Biochemist: What is the target, and where does the binder sit?

Structural biologist: It is an HTH OST-type domain-containing protein from Panagrolaimus sp. JU765, possibly just one domain of it. A nanobody covers a partly acidic surface of helices, loops and strands. All structures and changes in binding here are computed, not measured.

Biochemist: The target's sequence is: MPPDDFEKIRRQVHTIVSTDANGMSLEDLLEDIKAMFGYDLPELAKDHGYTAVQLLEMMVDDVIVETNGDEYWIQAMVKQDTKHV

The starting nanobody is: QVQLVESGGGLVQPGGSLRLSCAASGFTLSVNTVGWYRQAPGKQRELVARFGSGAPPAYADSVKGRFTISGDNAKNTVYLQMNSLKPEDTAVYYCNARRYDDDNPYKEEKYWGQGTQVTVSS

Predicted structure:
Amino acid sequence: MPPDDFEKIRRQVHTIVSTDANGMSLEDLLEDIKAMFGYDLPELAKDHGYTAVQLLEMMVDDVIVETNGDEYWIQAMVKQDTKHV
Amino acid sequence: QVQLVESGGGLVQPGGSLRLSCAASGFTLSVNTVGWYRQAPGKQRELVARFGSGAPPAYADSVKGRFTISGDNAKNTVYLQMNSLKPEDTAVYYCNARRYDDDNPYKEEKYWGQGTQVTVSS
Repeated sequence: MPPDDFEKIRRQVHTIVSTDANGMSLEDLLEDIKAMFGYDLPELAKDHGYTAVQLLEMMVDDVIVETNGDEYWIQAMVKQDTKHV
Repeated sequence: QVQLVESGGGLVQPGGSLRLSCAASGFTLSVNTVGWYRQAPGKQRELVARFGSGAPPAYADSVKGRFTISGDNAKNTVYLQMNSLKPEDTAVYYCNARRYDDDNPYKEEKYWGQGTQVTVSS
């Protein structure tokens, strides 16, 4: 079950990630979310029974989560069929 | 030697404008993600603008419409144009550059400047 304000949260995540065409590390994304929007995504996710990665994976229209062993790389999803893309 | 240097801070009245500069030496800013952060005494560091190779820059809601981040590749410099300044914009402003290795994006380098003070007082 997604957190309250999940729609707002996923827009905020996409706003940060989309600034870099190649994506960004999970650590930098979490740091920037806290610095720009004021919340700790891991703690918000934990309060709803998720890890931060699990919550990001629920944002199927906004981000792609890639892994290399213990590391995660987050890329912005290309929006489908929108005229303002 | 790798270095980031901020400049352009100062004392300004509410409603005024300042342009901050972040000049890099020893590496190329245009291939990095650049952010402007600010921190006032007793407050958490805030990311106010983020700029990279992708879609339009990101801005914090508190500065959106008033601040503009931009780059000048010929000068290896990133700018923060700050308009309609308010007392709550008072802080030390830092630029930060992040570089990821082409072959191993999980190995990153982060560079911080020394900061430049912006004071907005009535």

Numbering runs sequentially along each chain, with no antibody scheme. Each step edits the incumbent, the best nanobody so far. Is asparagine in place of Lys110 predicted to gain binding?

Structural biologist: No, it is predicted to lose a great deal. Lys110, in CDR3, forms salt bridges with the target's Asp28 and Glu31. The variant cannot be placed reliably, plausibly because short, neutral asparagine cannot replace that charge pairing.

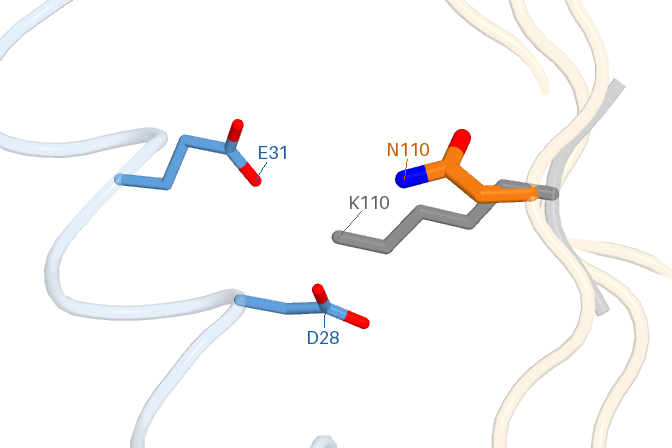
Asparagine in place of Lys110, overlaid on the earlier pose by target Asp28 and Glu31, with the old side chain gray, the new orange and the target blue. Only one of the repeated predictions is pictured each time, with dashes for its possible hydrogen bonds; only those that persist from model to model count as bonds in the text.

Biochemist: With asparagine in place of Arg98, is predicted binding increased, decreased or unchanged?

Structural biologist: Sharply decreased. This CDR3 arginine lies against the target's Asp28 and pairs with its Asp32. Again no trustworthy pose emerges, suggesting that the acidic helix needs a long, positive partner.

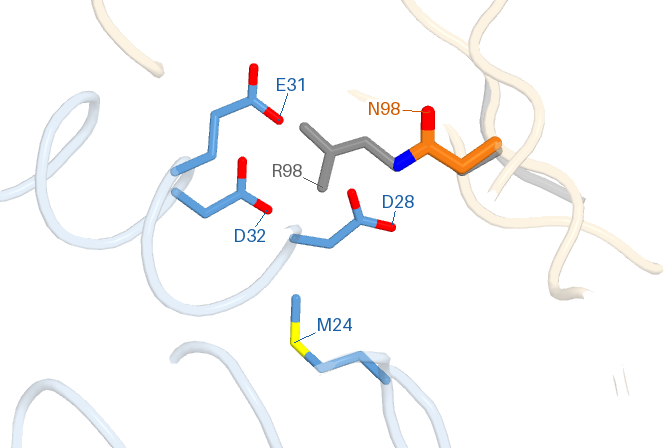
Asparagine in place of Arg98, overlaid on the earlier pose near target Asp28 and Asp32.

Biochemist: Does leucine in place of Gly54 make a poorer binder?

Structural biologist: Yes, a poorer one in the prediction. The CDR2 glycine skims the target's Ser18, Thr19 and Ala21. Leucine rests on Ala21, while the nanobody's Lys110 leans on target Asp28 and loses its bridge to Glu31. Perhaps this loop needs glycine's smallness or flexibility.

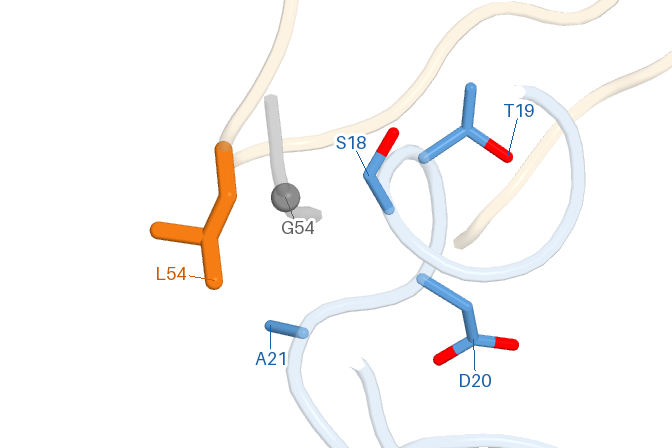
Leucine in place of Gly54, beside target Ser18 to Ala21.

Biochemist: True or false: histidine in place of Glu108 would outperform the incumbent.

Structural biologist: False, they are predicted to tie. Histidine turns a like-charge encounter between CDR3 and the target's Asp28 into a hydrogen bond, and the nanobody's Ala55 shifts its packing from target Ser18 to Thr19. That sounds helpful, but the starting design stays.

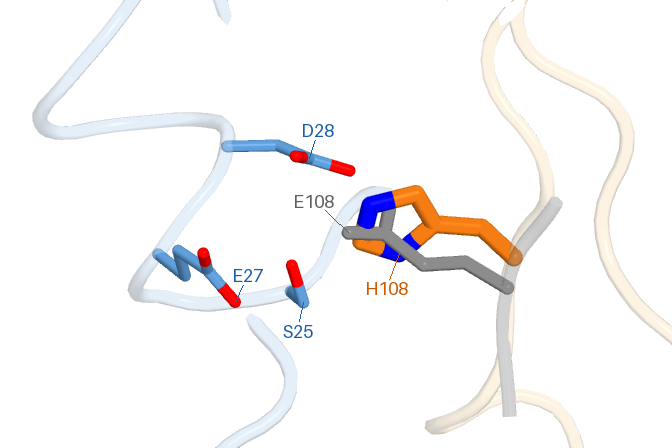
Histidine in place of Glu108, near target Ser25, Glu27 and Asp28.

Biochemist: Is glutamate in place of Pro105 favourable or unfavourable?

Structural biologist: Neither; it is modelled as neutral. CDR3 gives up proline's contact with the target's Trp73, and glutamate finds no lasting partner. The bridge from Lys110 to target Glu31 also goes, so losing that alone probably doesn't explain the penalty for leucine at 54.

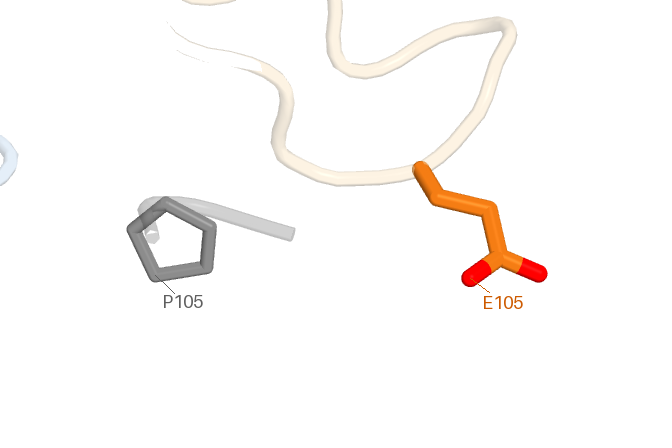
Glutamate in place of Pro105, with the old binder overlaid on the new pose and no target residue close enough to draw.

Biochemist: Is threonine in place of Pro56 likely to gain or lose affinity?

Structural biologist: Likely to gain, and it becomes the incumbent. The contacts don't explain why. Proline grazes the target's Thr19, and threonine only brushes Ser18 and Thr19. The nanobody even loses Tyr37's hydrogen bond to target Asp32 and Ala55's packing against Ser18. Removing proline's rigid ring may let CDR2 settle better.

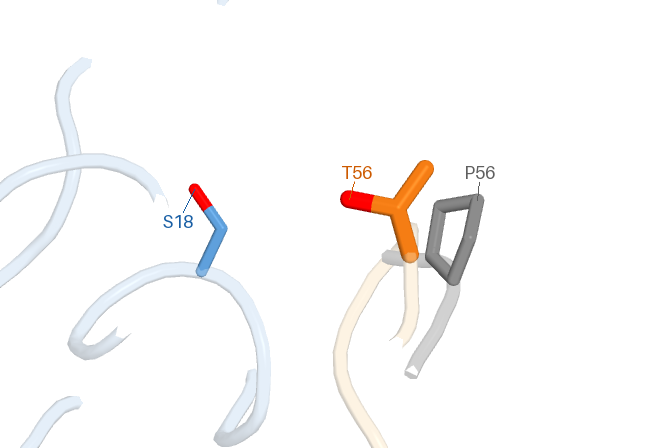
Threonine in place of Pro56, near target Ser18.

Biochemist: Does glycine in place of Asp103 count as a gain?

Structural biologist: No, predicted binding is level with the Thr56 incumbent. Neither residue keeps hold of the target from this CDR3 position, so dropping the negative charge seems immaterial.

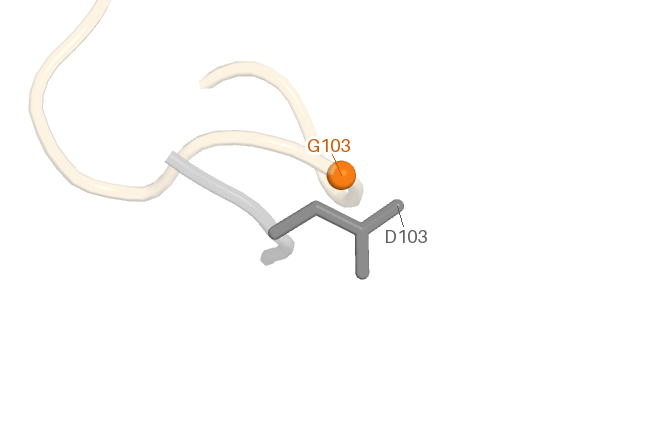
Glycine in place of Asp103, with no target residue close enough to draw.

Biochemist: How would you classify the effect of lysine in place of Arg50?

Structural biologist: Predicted binding is increased, so the incumbent now carries Lys50 and Thr56. The CDR2 arginine lies against the target's Thr19 and Asp32, bridging to the latter. Lysine keeps those contacts, adds a salt bridge to Asp20, and hydrogen-bonds to Thr19 and the backbone of Ile16. The nanobody's Thr33 also nestles against Asp20, and Arg98 pairs with it. Lysine's compact tip probably fits among these groups better than arginine's broad, flat one.

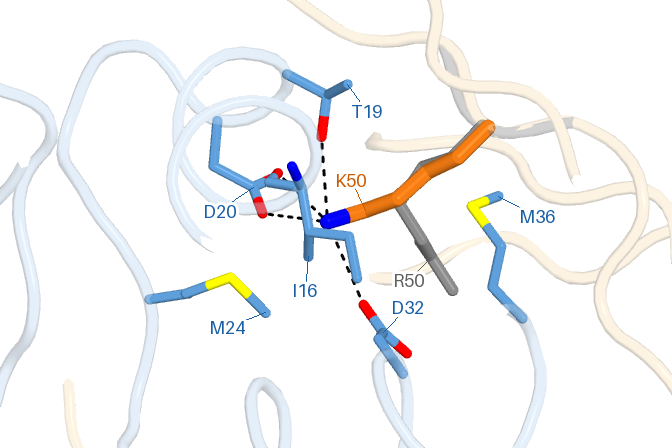
Lysine in place of Arg50, among target Ile16, Thr19, Asp20 and Asp32.

Biochemist: Is the variant with leucine in place of Tyr106 a poorer binder?

Structural biologist: No, it is predicted to be equivalent. The CDR3 tyrosine spreads across the target's Asn68, Glu71, Tyr72 and Trp73, whereas leucine meets only Glu71. That broad strand contact apparently contributes little.

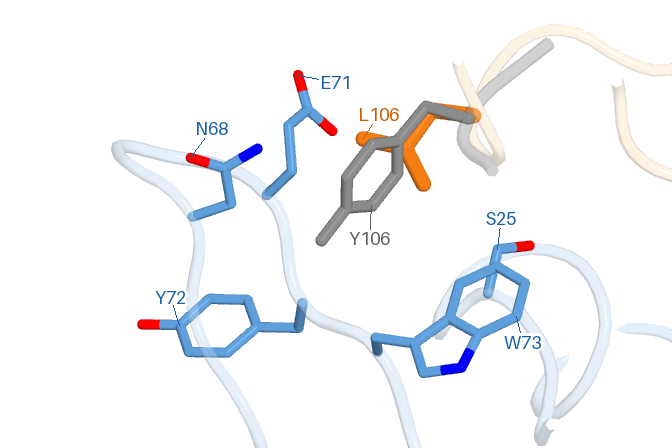
Leucine in place of Tyr106, by target Asn68, Glu71, Tyr72 and Trp73.

Biochemist: True or false: glutamate in place of Ala55 would beat the incumbent.

Structural biologist: False, the prediction is a draw. Alanine's backbone hydrogen bond from CDR2 to the target's Ser18 gives way to a glancing touch, and the nanobody's Tyr106 leaves target Tyr72. Both contacts look dispensable.

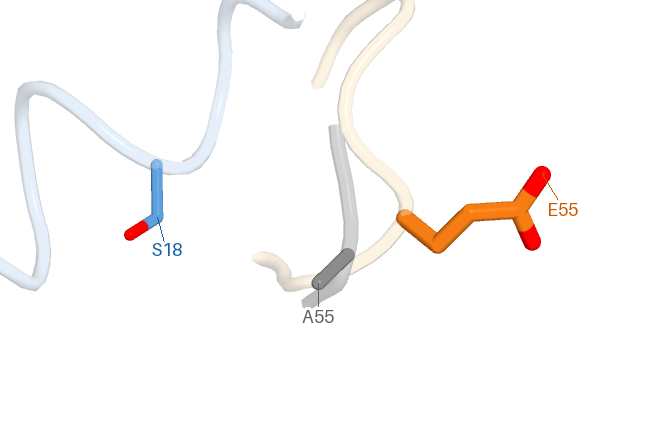
Glutamate in place of Ala55, beside target Ser18.

Biochemist: Is arginine in place of Tyr106 favourable?

Structural biologist: It looks neutral in the model. Like leucine, arginine keeps only the contact with the target's Glu71, and it forms no salt bridge there. A positive charge evidently doesn't help merely by being near an acid.

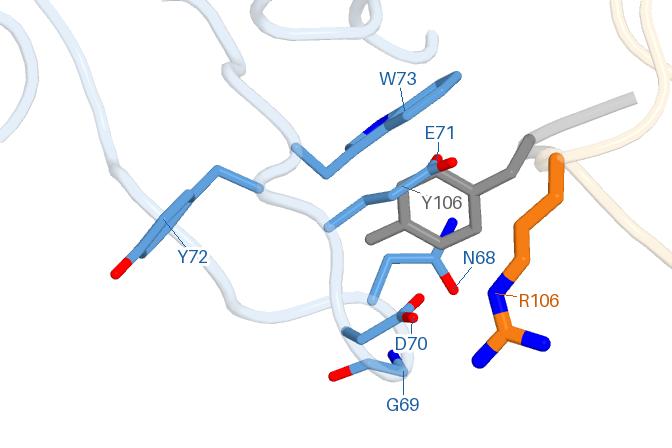
Arginine in place of Tyr106, beside target Asn68 to Trp73.

Biochemist: Would lysine in place of Glu108 gain or lose affinity?

Structural biologist: Likely neither; predicted affinity holds. Lysine replaces the repulsion with salt bridges to the target's Glu27 and Asp28, and lies against Asp28. As with histidine, better-looking chemistry brings no advantage, perhaps because water competes for these groups.

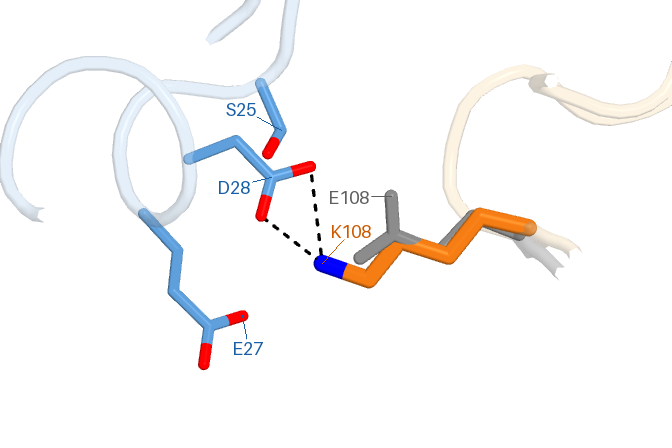
Lysine in place of Glu108, near target Glu27 and Asp28.

Biochemist: Should valine in place of Pro57 be considered a gain?

Structural biologist: No, computed binding is neutral. Either CDR2 residue just grazes the target's Thr19. The nanobody's Thr56 gains contact with target Thr15 and Ser18, including a backbone hydrogen bond to Ser18, while Ala58 lets go of Thr15. Contacts seem simply to be redistributed.

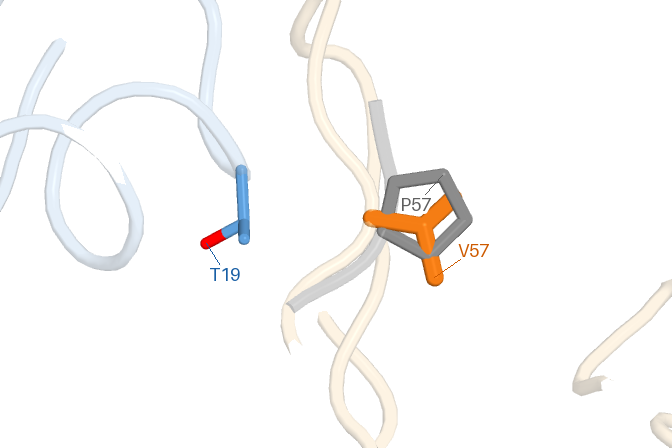
Valine in place of Pro57, near target Thr19.

Biochemist: Does arginine in place of Lys110 increase binding, decrease it or leave it unchanged?

Structural biologist: Unchanged, by prediction. Arginine preserves the bridges to the target's Asp28 and Glu31, though the nanobody's Tyr106 slips off target Tyr72. Set beside asparagine, this suggests that the position needs reach and positive charge, from either residue.

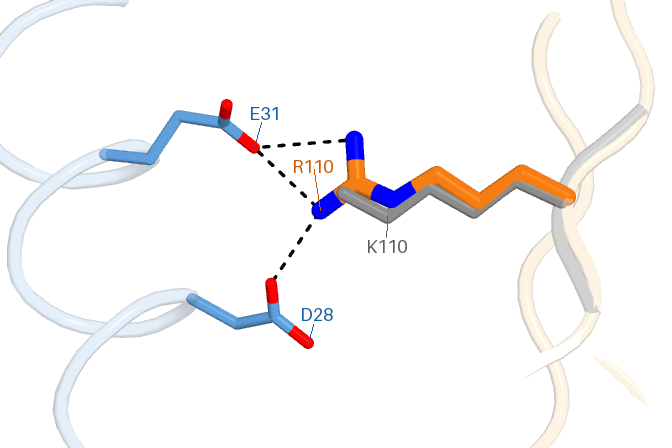
Arginine in place of Lys110, facing target Asp28 and Glu31.

Biochemist: Does leucine in place of Thr56 weaken binding?

Structural biologist: No, the two are expected to bind alike. Each only skims the target's Thr19, and Tyr106 again loses target Tyr72. Since leucine serves equally well, the earlier gain probably comes from removing proline rather than adding a hydroxyl.

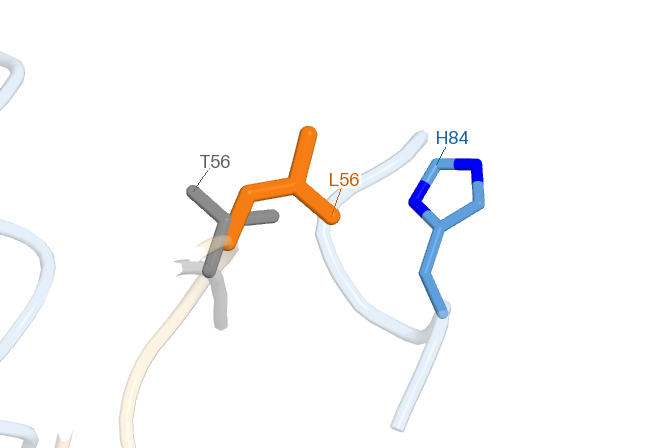
Leucine in place of Thr56, with target His84.

Biochemist: True or false: tryptophan in place of Pro105 would do better than the incumbent.

Structural biologist: False, they come out even in the prediction. Tryptophan extends proline's contact with the target's Trp73 to Glu71 and Tyr72. The nanobody's Tyr100 gains target Ser25, while Tyr106 loses Tyr72. With glutamate also neutral, this position appears indifferent to how much strand it covers.

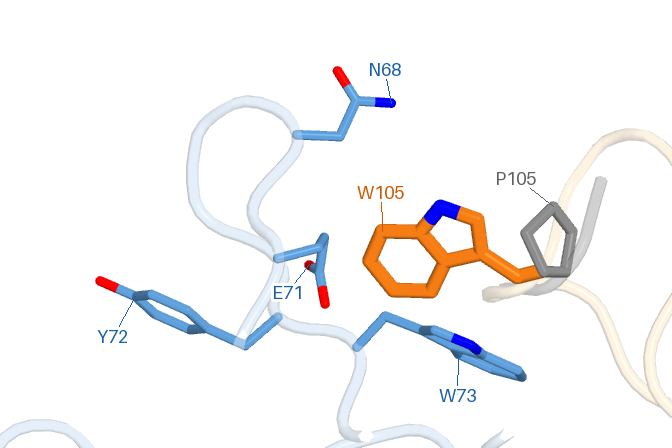
Tryptophan in place of Pro105, by target Glu71, Tyr72 and Trp73.

Biochemist: Is leucine in place of Ser53 favourable or unfavourable?

Structural biologist: Neither, as modelled. The CDR2 serine hydrogen-bonds to the backbone of the target's Thr19 and Ala21, while leucine merely brushes Ala21. The contacts don't show why that loss costs nothing.

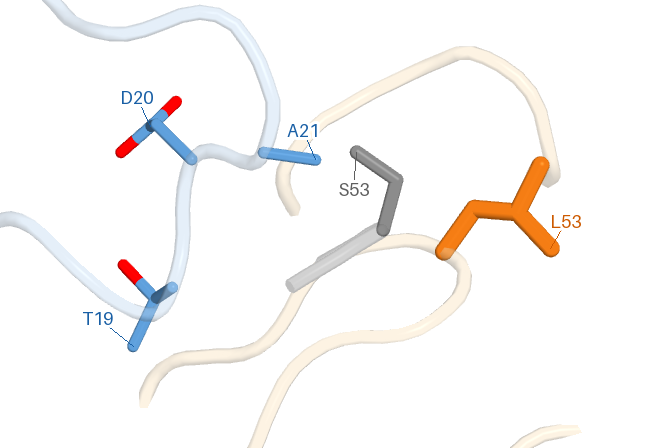
Leucine in place of Ser53, beside target Thr19, Asp20 and Ala21.

Biochemist: Which design is best overall?

Structural biologist: The one carrying threonine in place of Pro56 and lysine in place of Arg50. It is predicted to bind far better than the start, with a confidently modelled interface.

Its sequence is: QVQLVESGGGLVQPGGSLRLSCAASGFTLSVNTVGWYRQAPGKQRELVAKFGSGATPAYADSVKGRFTISGDNAKNTVYLQMNSLKPEDTAVYYCNARRYDDDNPYKEEKYWGQGTQVTVSS

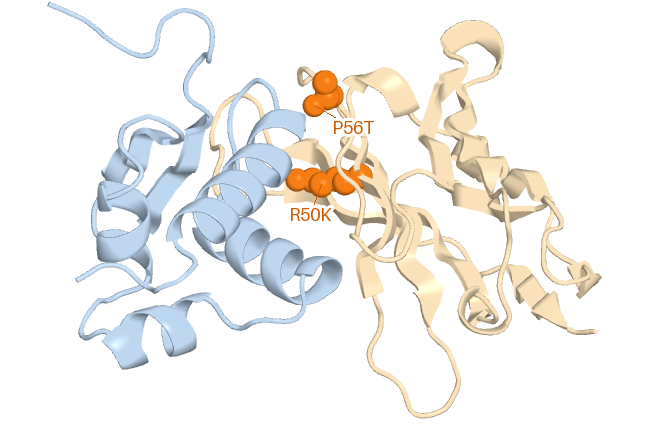
The final complex, with the target pale blue, the nanobody pale orange and the changed side chains, Lys50 and Thr56, as orange spheres.

Biochemist: So what does this target want from a binder?

Structural biologist: The predictions favor long, positive side chains placed against its Asp20, Asp28, Glu31 and Asp32. That means lysine over arginine at nanobody position 50, arginine at 98, and lysine or arginine at 110. In CDR2 they favor glycine at 54, and threonine or leucine over proline at 56.

The nanobody's Leu47 and Ala58 cover the target's Met36, Thr33 bonds to Asp20, and Tyr100 meets Met24, Asp28 and Trp73, though no edit tests their importance. Extra bulk at 105 or positive charge at 106 or 108 brings no predicted gain. What to avoid is a bulky residue like leucine at 54 and, above all, a short, neutral one like asparagine at 98 or 110.